# Designing a minibinder against a cupin domain

The target is a cupin domain-containing protein from Campylobacterales.

Target sequence: MNIFENLNIPKVGENFEALYEKDGILIERIISSDTPDIKEYSQPYDEWLVLLKGEATLEINHEMILLEVGDTKLIKKDTPHKVISTKKGTIWLCIHLKNR

Starting binder: MSEEEYYREAAEAFLYLARNPRLALIAVAILRYALANGFGDYIAEEARRRLSEEDYRRVEEVFREEPGIRVSEEQFRRIVRVARRRIREERQ

Folding the sequences together gives this model.
């Protein structure tokens, strides 16, 4: 599988595709529209992500954080966050560390 | 970069962001940083002079509705740089 191919860019929000899930580790490809789903997320586990294509802005604990291609971010468990803005076709790789 | 150039770059970035409804919250974050750091009146004056009435009202409403939005100095500089890059790309 090539992470940059066979993209399904949603009309609104994000498309989540599981690439790997075993032993409490979930790896997802996330593809964003230009109209992100404005929802507050707060997970009971750590989440690590990297932006592979496009641009995005997150709000993490009310702080705006702009991500460019190659930027990574660790979102610690129980941390409220939202996707505020994305370029159409933005690709994220996200790793959920559900076993702590 | 001189202090005056820095303020002008921030104002141009703010106006670009403010003119796009999807980016208004980011524009407000930039304005709050400027206010906290002593140059917000400059940006607010540029907004009054150079934004359409519609764009100005939208920013004012978001500013009122999102009092807690902030940006670090590092993120402010990055946002300004990215906005200025987008402006240059769109002119070509």

All structures and effects described here come from computer predictions, not from measurements.

## The binder's loops and helix 5

The binder's loop residue I69 rests on target E59 and M64, and R81 in helix 5 forms a salt bridge with target E68. Can I order I69Q with R81K without expecting to lose binding?

No, predicted binding drops sharply. The variant cannot be placed reliably, so its contacts are unknown. Lysine keeps the positive charge, making polar glutamine beside the target's methionine the likelier culprit, though neither change is tested alone.

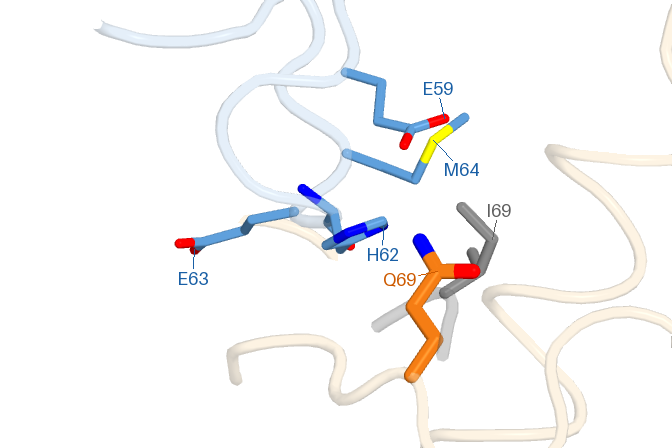
I69Q on the parent's pose, near target E59, H62, E63 and M64, with the old side chain gray, the new one orange and the target blue. Only one of the repeated predictions is pictured each time, with dashes for its possible hydrogen bonds; only those that persist from model to model count as bonds in the text.

A29 in binder helix 2 grazes target M64. R78 in helix 5 lies against target L66, hydrogen-bonds to its backbone and forms salt bridges with target E68 and D71. Does the variant with A29S and R78K hold on more tightly?

Seemingly yes: predicted binding improves, and both changes enter the parent sequence, the best design so far. S29 settles against M64, while K78 keeps the L66 and D71 interactions and packs against E68. A snugger fit at either position could explain the gain.

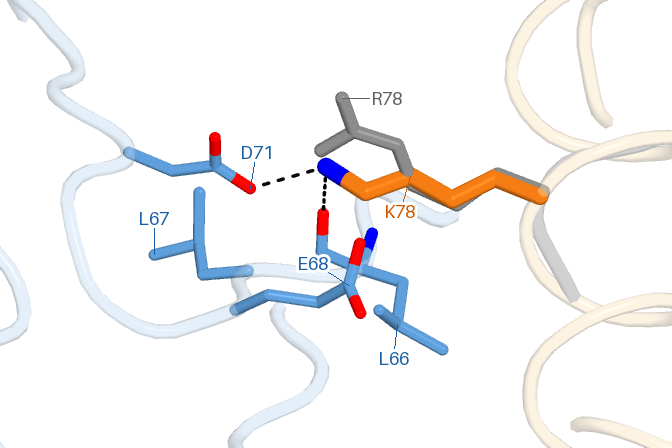
R78K beside target L66, L67, E68 and D71.

Binder I69 touches target E59 and M64, and K78 reaches target L66, E68 and D71. True or false: compared with the parent sequence, I69Q with K78W changes predicted binding very little?

False; it deteriorates badly, and no dependable arrangement emerges. Tryptophan is bulky and cannot form a salt bridge, but I69Q also featured in the earlier loss and might suffice to explain this one.

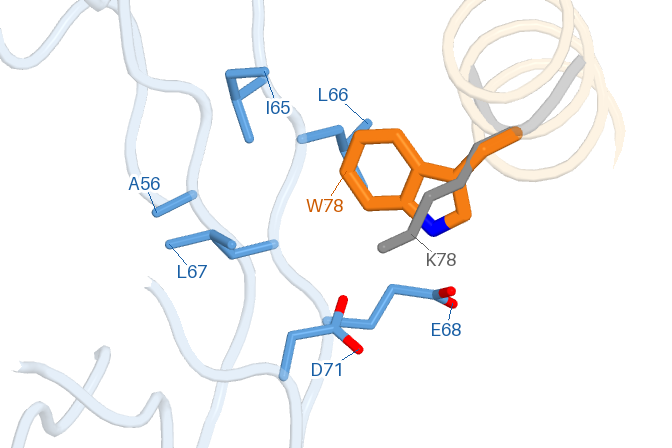
K78W on the parent's pose, with target A56, I65, L66, L67, E68 and D71.

Binder loop residue R70 pairs its backbone with target H62 and M64, hydrogen-bonds to the target's N61 backbone and leans on its H62 and E63. Binder R81 bridges to target E68. Is R70L with R81Y safe to order?

No, expected binding falls steeply. L70 keeps only the backbone bond to M64, Y81 finds no lasting contact, and binder L25 leaves target I84. The arginines' polar interactions may help seat the whole binder.

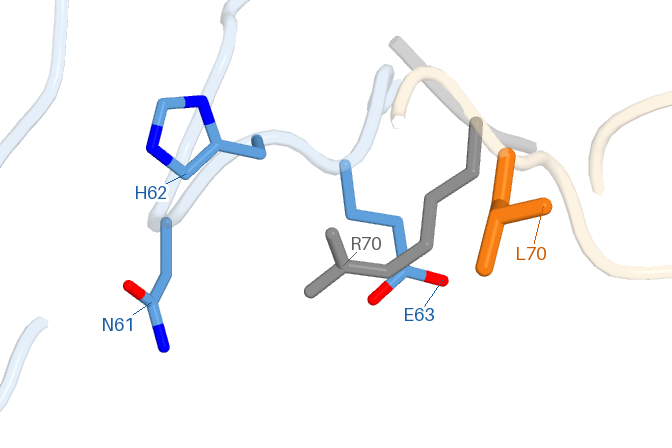
R70L beside target N61, H62 and E63.

Binder loop residue L23 only brushes target S85, while R81 pairs with target E68. Does L23R with R81A give a tighter hold?

Seemingly not; the modelled grip loosens greatly. R23 gains a hydrogen bond to S85, but A81 loses E68. Binder V82 also parts from E68, and binder R85 from target E55. The weakened attachment along helix 5 probably outweighs the new bond.

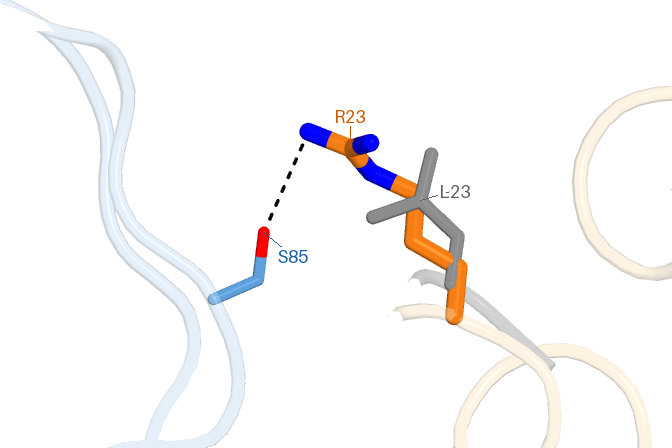
L23R beside target S85.

In binder helix 5, I79 sits against target L66, and R85 forms salt bridges with target E55 and E68. Is it true that I79K with R85E makes little difference?

No; predicted binding is far worse, with no trustworthy pose. Both changes look unfavorable chemically: one puts a charge against a leucine, and the other points an acid toward acids.

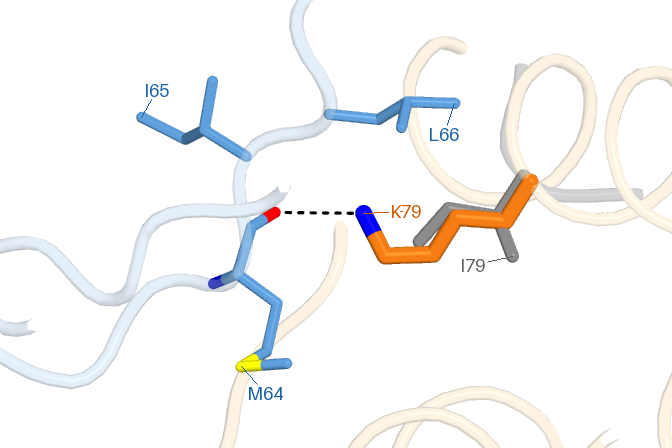
I79K beside target M64, I65 and L66.

Binder loop residue S72 scarcely reaches target E63, and R85 pairs with target E55 and E68. Can I order S72K with R85Y without worry?

Yes, binding is predicted to hold steady, though the parent sequence stays. K72 lies along E63 and forms a salt bridge with it, while Y85 has no stable contact. The gain and loss may cancel, or neither may matter much.

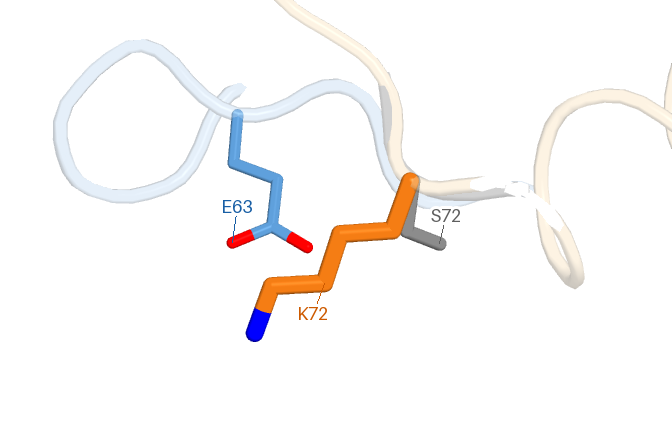
S72K beside target E63.

## Helix 2 and the loops at the interface

I26 in binder helix 2 nestles among target T57, M64 and I84, while R70 runs along target N61 to M64. Does the variant with I26M and R70E grip more firmly?

Seemingly not; its predicted hold is much weaker. M26 touches only T57, and E70 keeps only its backbone pairing. Binder L25 now meets target M64, and binder E66 sits close to the like-charged target E59. Poorer packing and extra negative charge near an acidic surface could both contribute.

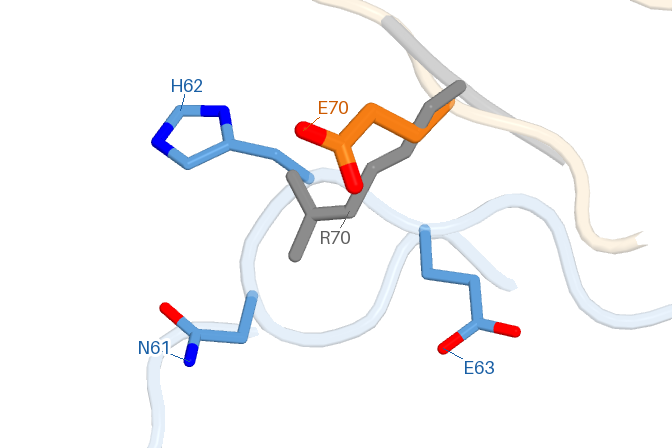
R70E beside target N61, H62 and E63.

Binder I69 covers target E59 and M64, next to R70's contacts with target N61 to M64. True or false: I69W with R70E leaves computed binding much as it was?

False; it declines severely. W69 keeps its partners and reaches target I84, which binder L25 loses, and E70 again retains only backbone pairing. Tryptophan may displace L25, although the recurring loss of arginine's side-chain contacts also casts suspicion on R70E.

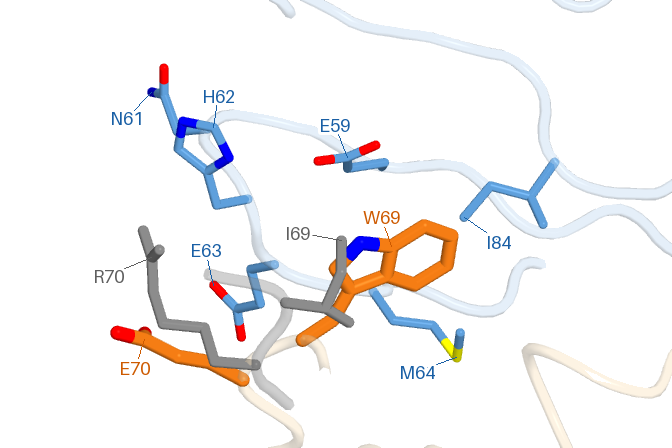
R70E and I69W with target E59, N61, H62, E63, M64 and I84.

Binder loop residue R22 forms a salt bridge with target D34 and a hydrogen bond to target T35, while E89 in helix 5 skims target K87. Could I order R22M with E89D and expect to keep the same binding?

No, binding is predicted to drop. M22 rests on T35 without the polar bonds, and the shorter D89 has no consistent partner. Losing the attraction to D34 is the more plausible cause, since E89 made so little contact.

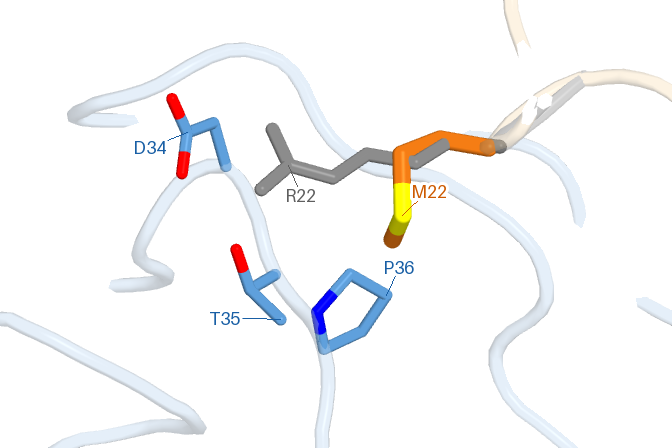
R22M beside target D34, T35 and P36.

Binder I26 fits against target T57, M64 and I84, and S72 just meets target E63. Does I26V with S72I tighten the hold?

Apparently not; predicted binding weakens drastically, and the binder's placement becomes uncertain. Valine may be too short to span the patch, and isoleucine may suit an acidic neighbor poorly, but there are no reliable contacts to check.

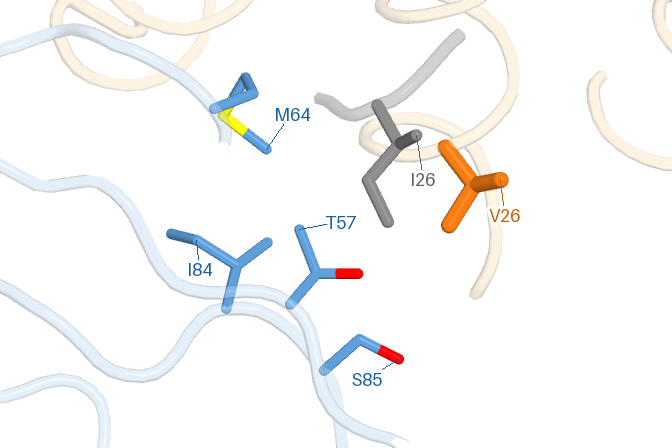
I26V on the parent's pose, with target T57, M64, I84 and S85.

In the binder's loops, L23 makes glancing contact with target S85, as G68 does with target H62. True or false: L23K with G68R hardly alters predicted binding?

False; it improves, and both changes join the parent sequence. R68 lies against H62, while K23 still only brushes S85, and binder R85 loses its bridge to target E55. Giving position 68 a side chain to cover the histidine probably helps, though added positive charge at either site could also suit this acidic face.

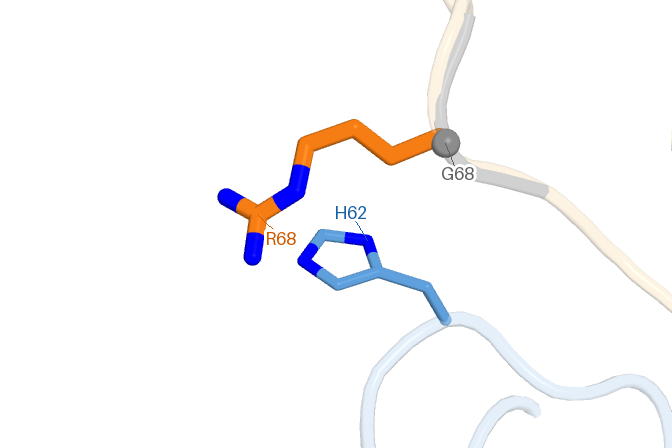
G68R beside target H62.

## The periphery and the target's strands

Neither the binder's loop residue N20 nor A36 in helix 2 keeps contact with the target. Can I safely order N20D with A36K?

Yes, modelled binding stays about level, and the parent sequence is kept. D20 and K36 also lack persistent contacts, which presumably explains the indifference.

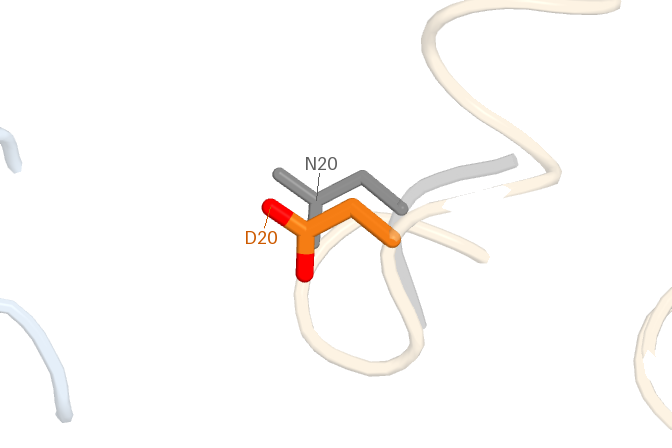
N20D, with no target residue near enough to draw.

Binder I69 now touches target E59, H62 and M64, and R70 still lines target N61 to M64. Does the variant with I69R and R70H hold on better?

Seemingly not; its computed grip is far looser, and it has no credible pose. Arginine brings a charge into a hydrophobic contact at 69, while histidine may lack the reach needed at 70.

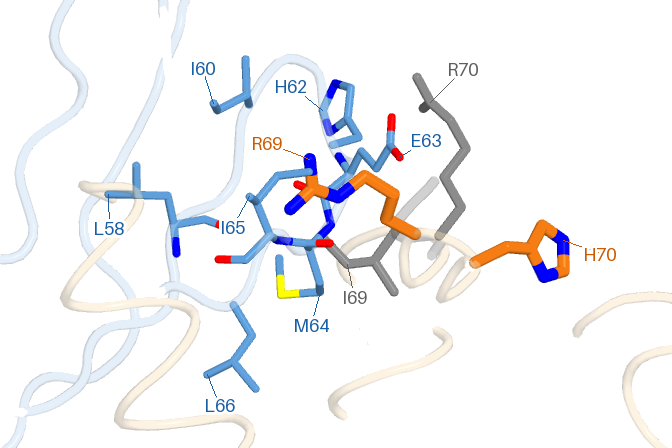
R70H and I69R on the parent's pose, with target L58, I60, H62, E63, M64, I65 and L66.

Binder E65 in helix 4 and F76 in helix 5 have no regular target partners. Is it true that E65A with F76L changes little?

Yes, predicted binding is similar, and the changes are not carried forward. A65 and L76 likewise stay out of the interface, so these smaller side chains appear tolerable.

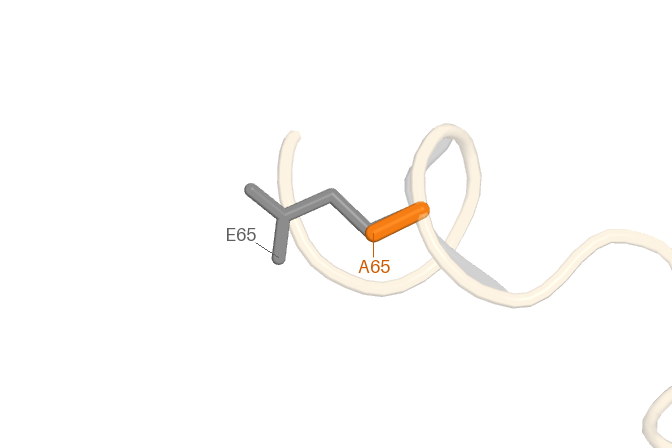
E65A, with no target residue close enough to show.

L25 in binder helix 2 meets target I84, and K78 engages target L66, E68 and D71. Can I order L25I with K78R without fearing a loss?

Yes, binding is expected to stay steady, and the parent sequence remains. I25 keeps I84, R78 keeps L66 and D71, and binder K23 settles onto target S85. Either positive residue seems to serve at 78, hinting that A29S mattered in the earlier gain, without proving it.

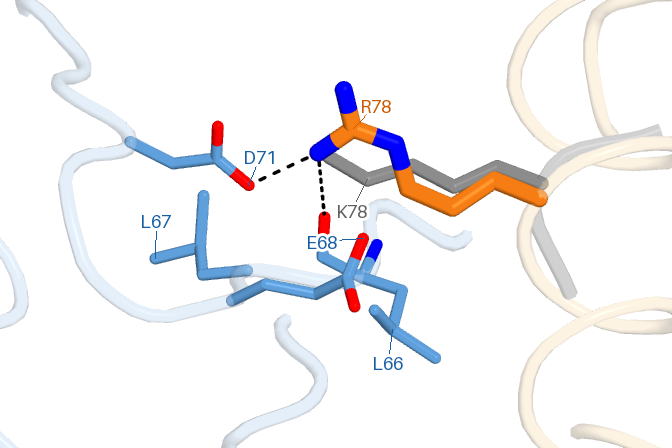
K78R beside target L66, L67, E68 and D71.

Binder R68 leans on target H62, and R70 follows target N61 to M64. Does R68Y with R70M strengthen the grip?

Seemingly not; the predicted grip loosens. Y68 still covers H62, and M70 keeps the backbone pairing and E63 contact, but loses the N61 hydrogen bond and the packing against H62. Those losses, or the removal of positive charge at both sites, may be responsible.

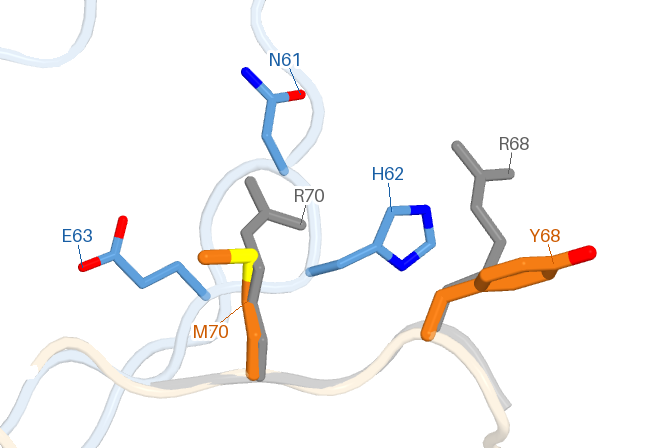
R70M and R68Y beside target N61, H62 and E63.

In binder helix 5, K78 holds target L66, E68 and D71, while R86 bridges to target E55 near the like-charged target K87. True or false: K78L with R86T has little effect on predicted binding?

False; it worsens greatly, leaving no convincing placement. Neither replacement can form a salt bridge, so the helix plausibly loses its attraction to the target's acids.

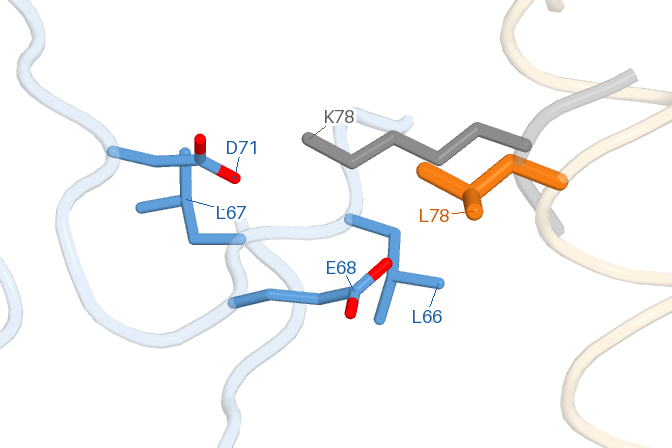
K78L beside target L66, L67, E68 and D71.

In binder helix 2, I26 contacts target T57, M64 and I84, and S29 also rests on M64. Can I order I26A with S29Y without concern?

No, predicted binding falls a long way. A26 loses its contacts, while Y29 covers T57 and M64. Binder Q75 and I79 move onto M64, I79 leaves target L66, and binder R68 and I69 leave target H62. Moving bulk along the helix apparently shifts the binder into a poorer fit.

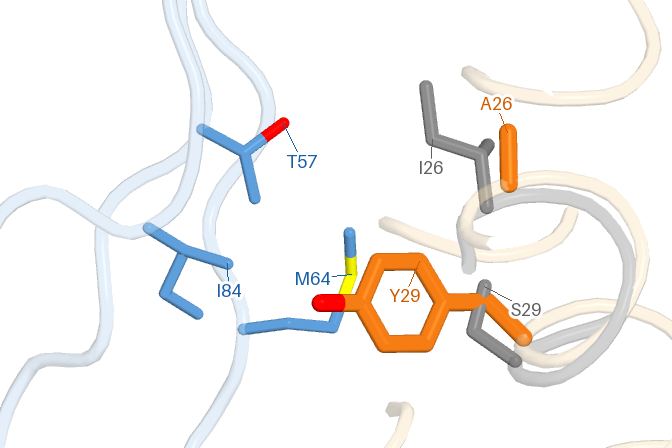
I26A and S29Y with target T57, M64 and I84, the old binder overlaid on the new pose.

## The whole interface

The best design comes from the trial of L23K with G68R and also carries A29S and R78K. Its interface is confidently modelled, and it is predicted to bind far better than the start.

Final binder: MSEEEYYREAAEAFLYLARNPRKALIAVSILRYALANGFGDYIAEEARRRLSEEDYRRVEEVFREEPRIRVSEEQFRKIVRVARRRIREERQ

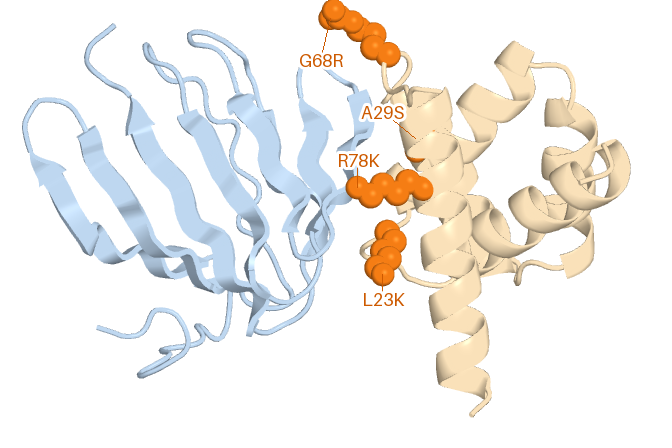
The final complex, with the target pale blue, the binder pale orange and the changed side chains as orange spheres.

What does this target want from a binder?

Because changes came in pairs, preferences at single positions are inferences. The predictions favor close hydrophobic packing around target M64, I84 and L66: isoleucine at binder positions 26, 69 and 79, supported by leucine or isoleucine at 25, valine at 82 and a small serine at 29. In the binder's loop, they favor R70, which combines backbone pairing with long polar reach, and R68 against target H62.

Around that core, they favor positive side chains facing the target's acids: binder R22 near target D34, lysine or arginine at 78 near target D71, and binder R86 near target E55. Binder R81 is prudent to keep, since every variant replacing it fared far worse, although it has no steady contact in the final model. Binder R85 seems more negotiable, as do positions 20, 36, 65 and 76.

The predictions argue against resizing binder I26, putting polar or charged residues at 69 or 79, replacing R70, stripping positive charge from helix 5 without compensation, and pointing new acids at this already acidic surface.